# Editing an antibody against Deinococcus glutaredoxin

The target, a glutaredoxin from Deinococcus, has this sequence: MTTVTVYTAGACATSRAVGAFLTRHAIPFTEQNIDHDAQARAELLARADVSALPVTQVGDQIFSGTFRDQREGIARALRLTGGR

The starting binder is an antibody Fv: VH: EVQLLESGPGLVKPSQTLSLTCTVSGGSDISRLYDMSWIRQHPGKGLEWIGYISSSGSTNYNPSLKSRVAMSVDTSKNQFSLTLSSVTAADTAVYYCARAVPEVPLFLIWGQGTLVTVSS VL: DIQMTQSPSSLSASVGDRVTIACRASQSISNNLNWYQQKPGKAPKLLIYAASKLKSGVPSRFSGSGSGTDFTLTISSVRPEDFATYFCQQSSSSPPTFGQGTKVDIK

This is the structural model for those sequences.
């Protein structure tokens, strides 16, 4: 139904934090490390609204920055209740 | 938003060297993931890829222009440069810089273009 | 070099018409085909990449199809802002090459 993808380059504490958050809420997601996947890189970079990594895509919405920056937006897009 | 702007002289005499600079503004720390391509469009004609330069300075040029083309990057200024030597009237074109995805050359963001006329 | 051939070179359409533009590659390029729109005096703008994927912000009336050597750009119901020149471009091998363009004019 709603797809969730976390895009990152290299090892990244923020992407691990986003992944842990999604896992705690039982949200399935795909991780894409664009350093090693040219097709994933091309797909992410084709979006005009990408400005920083990591990026979490929830359906058509894009969130970027620190986990603190992304958390509320991701929760809202997935209609999650209770904040952790 | 990322914007690209080409600059340089609009008129160049035959046999001289055409020099252009592409300045990136509004960029982010992911700029290192892209190449900068130069593409030209002859009056009333199609588009011709000139070559690319990566943020690390690696280059790849169209074989048709390779002997006359050089590109460089100044990462401290977010500037990419193109030179084309020994120009003739056939080099008259609108010159664009375009941000590209390296392994799948996809020209995502284009500058506004600058017309270069080669004339006596 | 891979040659890209577009057809037709120009066409006229009325607002609301379905417009179809063909692009043929001289050898297989899988789905490595992009489409650009260029309005007079402006730079090209990416519409479609990977043959069929719409760039963010591109209206859904634009669609792309095909693989291998034969590709199509379709505008399902043309609008006034769609009168422009359209280019295909292969990204399969270096040098990347462009079709010669298809001009879409008001009838």
């Amino acid at each position: 139904m709603t797809t969730v993808t976390v895009y990152t380059a290299g090892a990244c504490a923020t992407s691990r934090a986003v992944g842990a958050f999604l896992t705690r809420h039982a949200i399935p997601f795909t991780e894409q490390n664009i350093d090693h996947d040219a097709q994933a890189r091309a797909e992410l970079l084709a979006r005009a609204d990408v400005s920083a990594l990591p990026v979490t895509q929830v359906g058509d919405q894009i969130f970027s920055g620190t986990f603190r920056d992304q958390r509320e937006g991701i929760a809202r897009a997935l209609r999650l209740t209770g904040g952790r | 938003e990322v914007q690209l702007l080409e600059s340089g002289p609009g008129l160049v005499k035959p046999s001289q060297t055409l020099s252009l600079t592409c300045t990136v503004s509004g960029g982010s720390d992911i700029s290192r993931l892209y190449d900068m391509s130069w593409i030209r469009q002859h009056p009333g004609k199609g588009l011709e890829w000139i070559g690319y330069i990566s943020s690390s300075g690696s280059t790849n040029y169209n074989p048709s222009l390779k002997s006359r083309v050089a590109m460089s990057v100044d990462t401290s200024k977010n500037q990419f440069s193109l030179t084309l030597s020994s120009v003739t009237a056939a080099d008259t074109a609108v010159y664009y810089c375009a941000r590209a995805v390296p392994e799948v050359p996809l020209f995502l963001i284009w500058g506004q273009g600058t017309l270069v006329t080669v004339s006596s | 070099d891979i040659q890209m051939t577009q057809s037709p070179s120009s066409l006229s359409a009325s607002v609301g018409d379905r417009v179809t533009i063909a692009c043929r590659a001289s050898q297989s390029i899988s789905n490595n085909l992009n489409w650009y729109q260029q309005k007079p005096g402006k730079a090209p703008k990416l519409l479609i990449y990977a043959a069929s994927k719409l760039k963010s912000g591109v209206p859904s009336r634009f669609s792309g199809s095909g693989s291998g050597t034969d590709f199509t750009l379709t505008i399902s119901s043309v609008r006034p802002e769609d009168f422009a020149t359209y280019f295909c471009q292969q990204s399969s091998s270096s040098p990347p090459t462009f079709g010669q363009g298809t001009k879409v004019d008001i009838k």

The site has a helical part (target A38, Q39, R41, A42, E43, L45, A46 and R47) and a loop part (target A9, I34, D35 and D49 through L53). HC and LC mark the antibody's heavy and light chains, numbered sequentially along each chain. All structures and binding effects here are computed rather than measured, and may be mistaken.

Each round edits the parent sequence, the best design so far, and only an improvement replaces it. The starting design has no reliably predicted position on the target.

## Round 1: LC Y49->W and LC S56->F

Problem: Do larger aromatics help at framework position LC Y49 and CDR-L2 position LC S56?

Solution: The prediction is about level, so the parent sequence stays. Neither design is placed reliably enough to compare contacts.

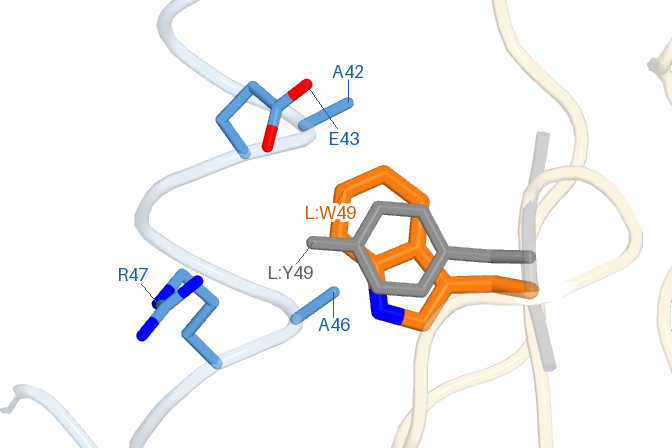
LC Y49->W, with the old side chain gray, the new one orange, and target A42, E43, A46 and R47 blue. Here and below, any dashes link polar atoms that lie close in one sampled model; the description keeps to bonds found in a majority of the models.

## Round 2: HC L33->T

Problem: What happens when this CDR-H1 leucine becomes a smaller, more polar threonine?

Solution: The edit is computed to be unfavorable and is dropped. With both placements uncertain, no contact explains why.

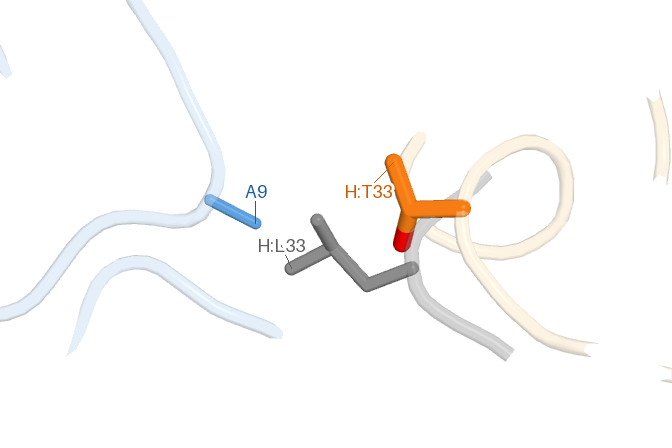
HC L33->T with target A9, the old binder overlaid on the new pose.

## Round 3: HC L33->T and LC Y49->W

Problem: How does that threonine fare alongside the framework tryptophan?

Solution: The pair comes out behind in the prediction and is discarded. The binding geometry remains unresolved.

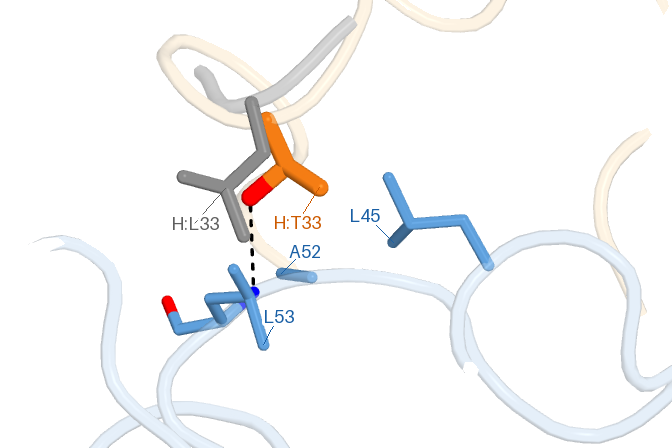
HC L33->T with target L45, A52 and L53, the old binder overlaid on the new pose.

## Round 4: HC G26->S

Problem: Does replacing a flexible CDR-H1 glycine with serine matter?

Solution: The calculation sees little difference, and glycine stays. Neither version settles convincingly on the target.

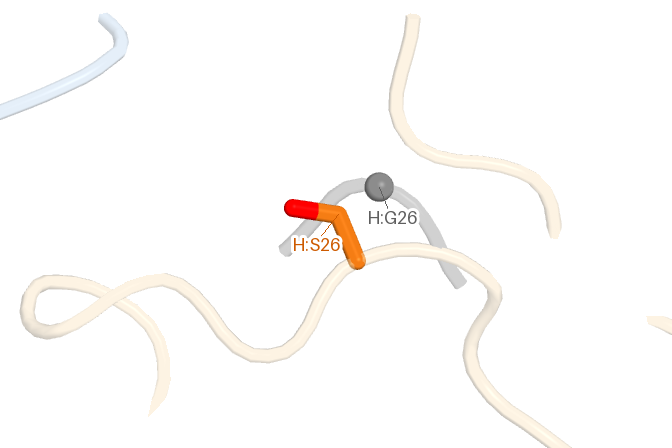
HC G26->S, the old binder overlaid on the new pose, with no target residue close enough to draw.

## Round 5: HC V104->I

Problem: Is a slightly larger hydrophobic side chain useful here in CDR-H3?

Solution: Predicted binding is about the same, so valine stays. Isoleucine grazes target A42, but the parent sequence offers no dependable contacts for comparison.

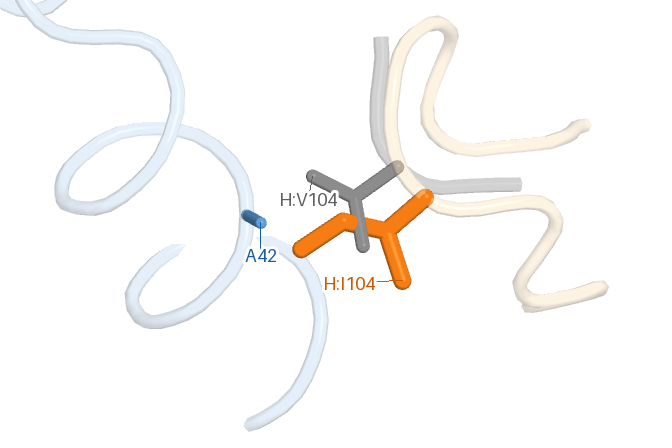
HC V104->I beside target A42.

## Round 6: HC E103->L

Problem: What about trading a negative charge in CDR-H3 for leucine?

Solution: The model calls it roughly even, and the edit is not kept. Leucine rests against target A38, whereas the glutamate's placement is uncertain, yet that contact brings no clear advantage.

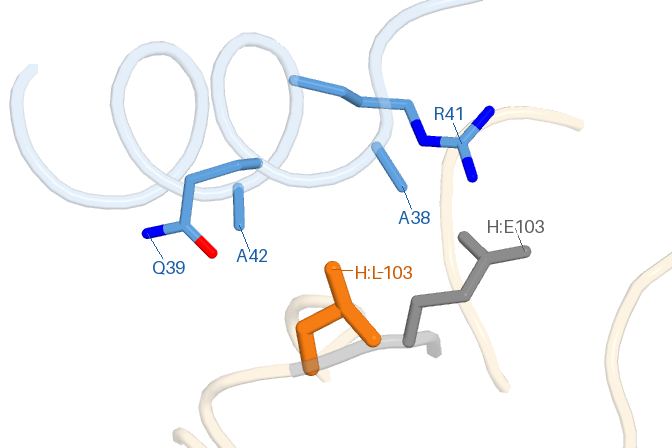
HC E103->L with target A38, Q39, R41 and A42.

## Round 7: HC Y34->W and HC E103->W

Problem: Do bulky tryptophans in both CDR-H1 and CDR-H3 help?

Solution: This design is less likely to bind, by the model, and is dropped. No trustworthy structure explains the result, and neither edit can be blamed alone.

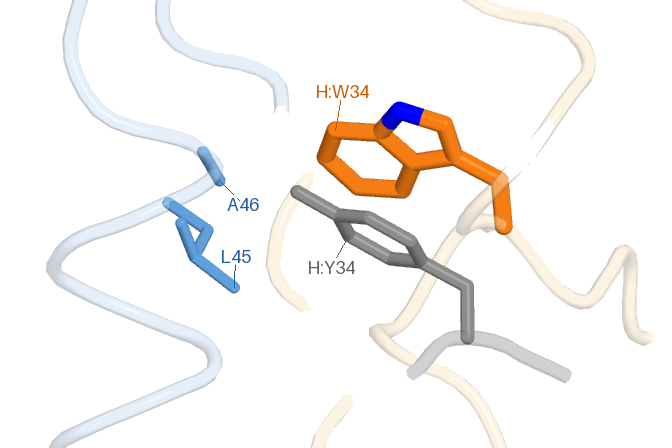
HC Y34->W with target L45 and A46.

## Round 8: HC D29->S

Problem: What follows when a CDR-H1 aspartate becomes a neutral serine?

Solution: The edit comes out ahead in the prediction and joins the parent sequence. The antibody can now be placed on the target, although the serine itself makes no lasting contact. Removing a negative charge may ease repulsion from an acidic residue such as target D49, but the contacts do not establish this.

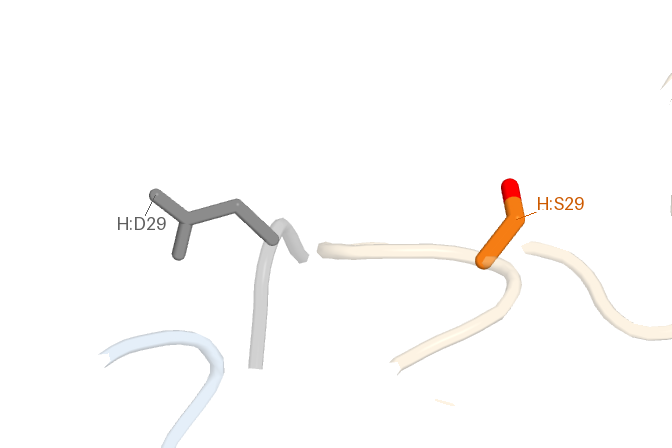
HC D29->S, the old binder overlaid on the new pose, with no target residue in drawing range.

## Round 9: LC Y49->W

Problem: How does the framework tryptophan do alone in this parent sequence?

Solution: It is favored by the calculation and carried forward. Tyrosine hydrogen-bonds to target E43 and lies against target A46. Tryptophan gives up that bond but covers target A42, E43 and A46. Elsewhere, HC Y34 loses contact with target V50, and LC S56 with target R47.

The broad ring plausibly suits the shallow surface formed by the helix's alanines. It brings no evident gain alongside other edits in rounds 1 and 3, so its value may depend on the surrounding sequence.

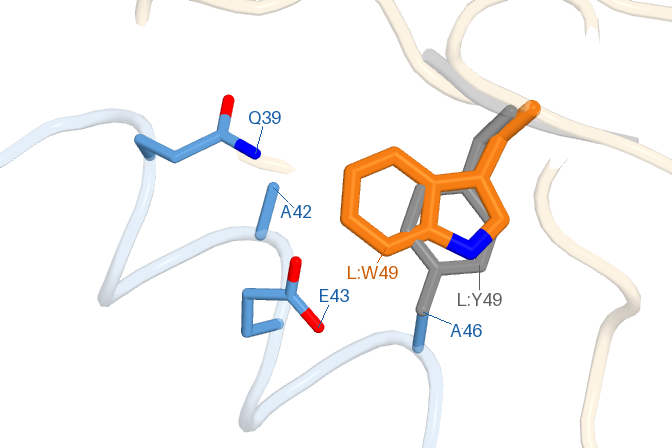
LC Y49->W with target Q39, A42, E43 and A46.

## Round 10: HC V101->I and HC E103->D

Problem: What do two conservative CDR-H3 edits do, one adding a carbon and one removing a carbon?

Solution: The design is predicted to bind worse, and neither edit stays. HC position 101 still meets target R41, A42 and L45, and HC position 103 keeps its salt bridge to target R41. HC P102 stops nestling against that arginine, while HC Y34 regains target V50. A subtly poorer loop fit is possible, but the responsible edit is unclear.

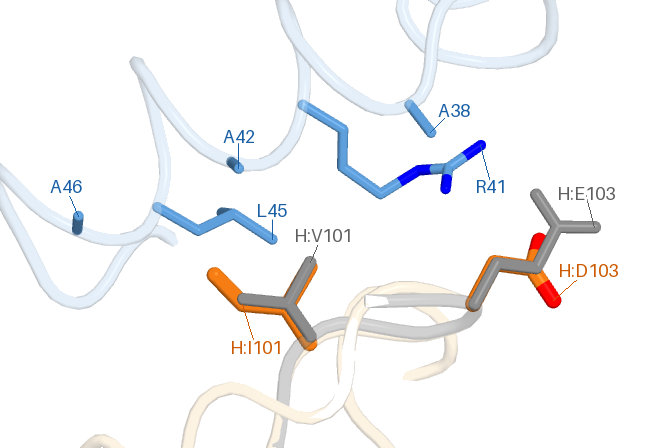
HC V101->I and HC E103->D with target A38, R41, A42, L45 and A46.

## Round 11: HC A100->G and HC P102->R

Problem: What if CDR-H3 gains a glycine and swaps a rigid proline for a long, positive arginine?

Solution: The pair is computed to be favorable and enters the parent sequence. HC position 100 has no stable target contact either way. Like the proline, HC R102 lies against target R41 and hydrogen-bonds to it through its own backbone. It adds a hydrogen bond to the backbone of target D35, though it also brings positive charge close to target R41.

CDR-H1 changes too. HC S29 gains a hydrogen bond to target D49, while HC I30 gains a backbone-to-backbone bond with target V50 and contact with target S51. HC S28 loses target S51, and HC L33 loses target V50 and L53. The new bonds may outweigh these costs, but the credit belongs to the pair.

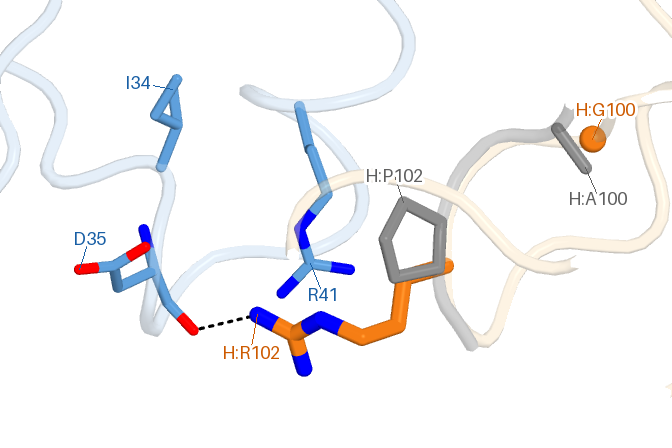
HC P102->R and HC A100->G with target I34, D35 and R41.

## Round 12: HC L33->T

Problem: Does threonine suit CDR-H1 in the updated parent sequence?

Solution: The calculation disfavors it, so leucine stays. Leucine fits against target I34, R41 and L45, which threonine only brushes. The shorter, polar side chain probably underfills a patch formed by two hydrophobic residues and the arginine's carbon chain.

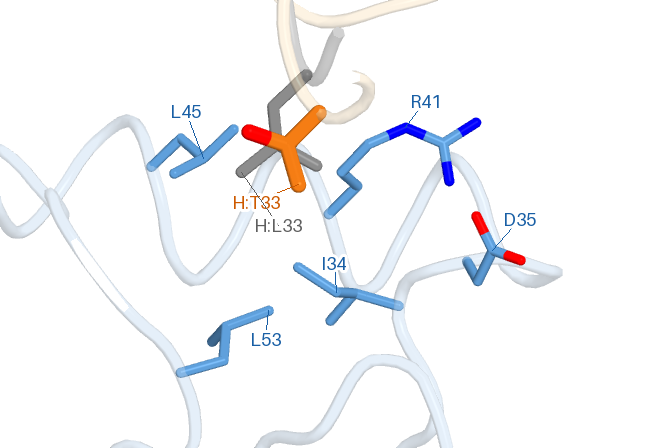
HC L33->T with target I34, D35, R41, L45 and L53.

## Round 13: HC L33->T and HC S58->T

Problem: What if a second threonine, in CDR-H2, accompanies the first?

Solution: Predicted binding is worse, and both edits are dropped. HC T33 only skims target I34, R41, L45 and V50, and HC position 58 has no persistent contact before or after. HC R102 gains a salt bridge to target D35, but the HC S29 and I30 contacts gained in round 11 disappear. A loosened CDR-H1 is the likely cost.

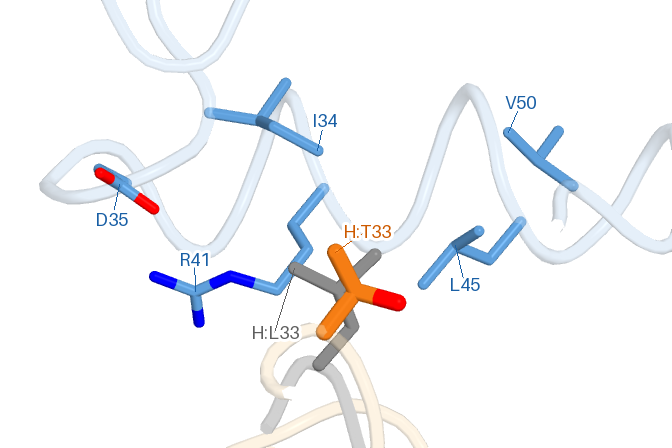
HC L33->T with target I34, D35, R41, L45 and V50.

## Round 14: HC S29->D

Problem: How does the original aspartate fare now that CDR-H3 has changed?

Solution: It falls behind in the prediction, and serine stays. Serine's hydrogen bond to target D49 vanishes, and aspartate finds no steady partner. The hydrogen bonds from HC I30 to target V50 and from HC Y34 to target D49 also go. Repulsion between the two aspartates would fit both this result and round 8.

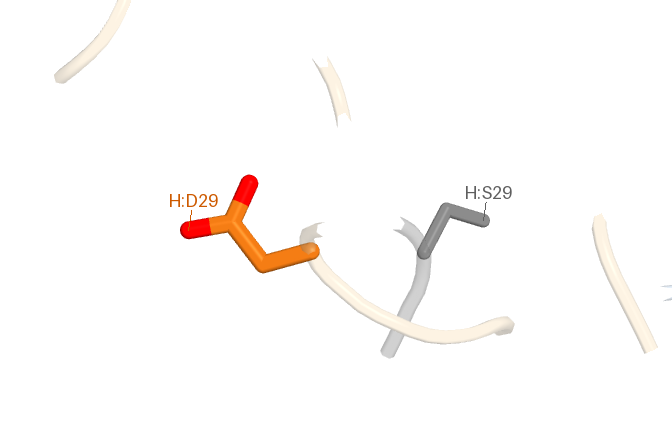
HC S29->D, the old binder overlaid on the new pose, with no target residue near enough to show.

## Round 15: HC S29->D and HC L33->T

Problem: Do these two CDR-H1 edits behave differently together?

Solution: By the model, the combination is less likely to bind, so the parent sequence stands. HC D29 trades serine's bond to target D49 for glancing contact with target S51 and A52. HC T33 keeps target I34 but loses target R41 and L45. The HC I30 and Y34 hydrogen bonds disappear again, suggesting that neither edit compensates for the other.

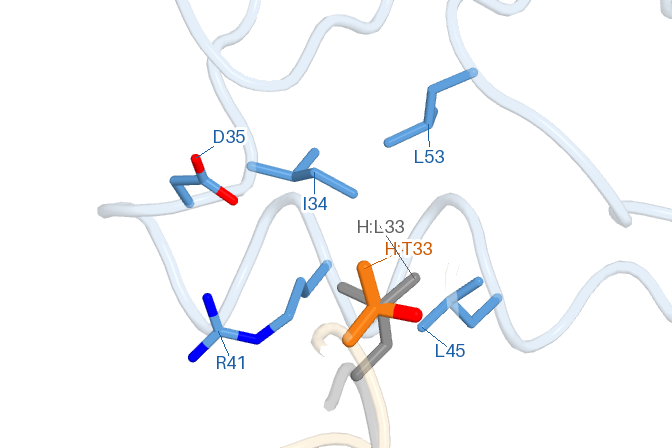
HC L33->T among target I34, D35, R41, L45 and L53.

## Round 16: HC V101->S

Problem: Does a small polar residue suit this CDR-H3 position?

Solution: The edit is disfavored by the calculation and left out. Valine contacts target R41, A42 and L45, while serine reaches only the alanine. New contacts from HC V104 to target A42 and HC L108 to target A46 apparently cannot replace the lost nonpolar fit.

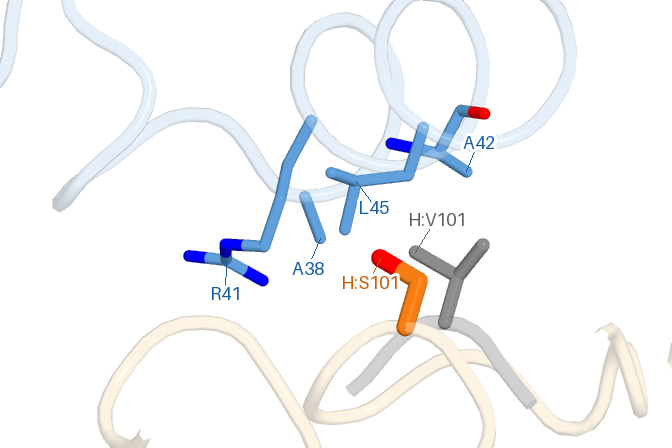
HC V101->S with target A38, R41, A42 and L45.

## Round 17: LC S56->F

Problem: What does phenylalanine in CDR-L2 do by itself?

Solution: The prediction hardly moves, and serine stays. Both residues lean against target R47, so the larger ring seems to add little.

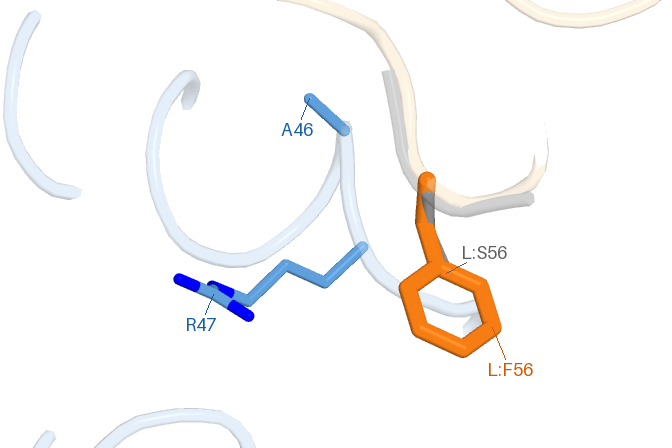
LC S56->F with target A46 and R47.

## The resulting design

The best design overall comes from round 11: VH: EVQLLESGPGLVKPSQTLSLTCTVSGGSSISRLYDMSWIRQHPGKGLEWIGYISSSGSTNYNPSLKSRVAMSVDTSKNQFSLTLSSVTAADTAVYYCARGVREVPLFLIWGQGTLVTVSS VL: DIQMTQSPSSLSASVGDRVTIACRASQSISNNLNWYQQKPGKAPKLLIWAASKLKSGVPSRFSGSGSGTDFTLTISSVRPEDFATYFCQQSSSSPPTFGQGTKVDIK

It carries HC D29->S, HC A100->G, HC P102->R and LC Y49->W. It is predicted to bind far better than the start, with moderate confidence in the modelled interface.

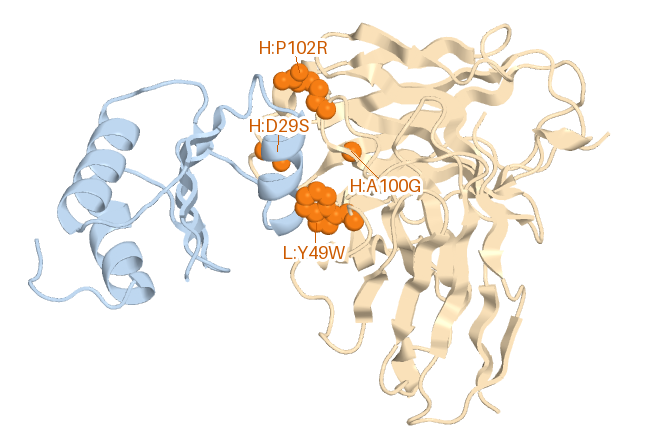
The final complex, with the target pale blue, the binder pale orange, and side chains that differ from the start as orange spheres.

## What this target wants from a binder

The predictions favor nonpolar coverage of the target helix: leucine at HC 33 against target I34, R41 and L45, valine at HC 101 against target R41, A42 and L45, and tryptophan at LC 49 over target A42, E43 and A46.

Around that core, they favor hydrogen bonds to the target's loops. Neutral HC S29 and Y34 engage target D49, and the HC I30 backbone pairs with target V50. HC R102, favored together with HC G100, reaches the backbone of target D35. Modelled salt bridges join HC R32 to target D35 and LC K53 to target E43, though no round tests them.

Extra bulk at LC 56 brings no computed gain. The calculations argue against aspartate at HC 29, threonine at HC 33 and serine at HC 101. They also disfavor HC V101->I paired with HC E103->D and, in the starting design, paired tryptophans at HC 34 and 103.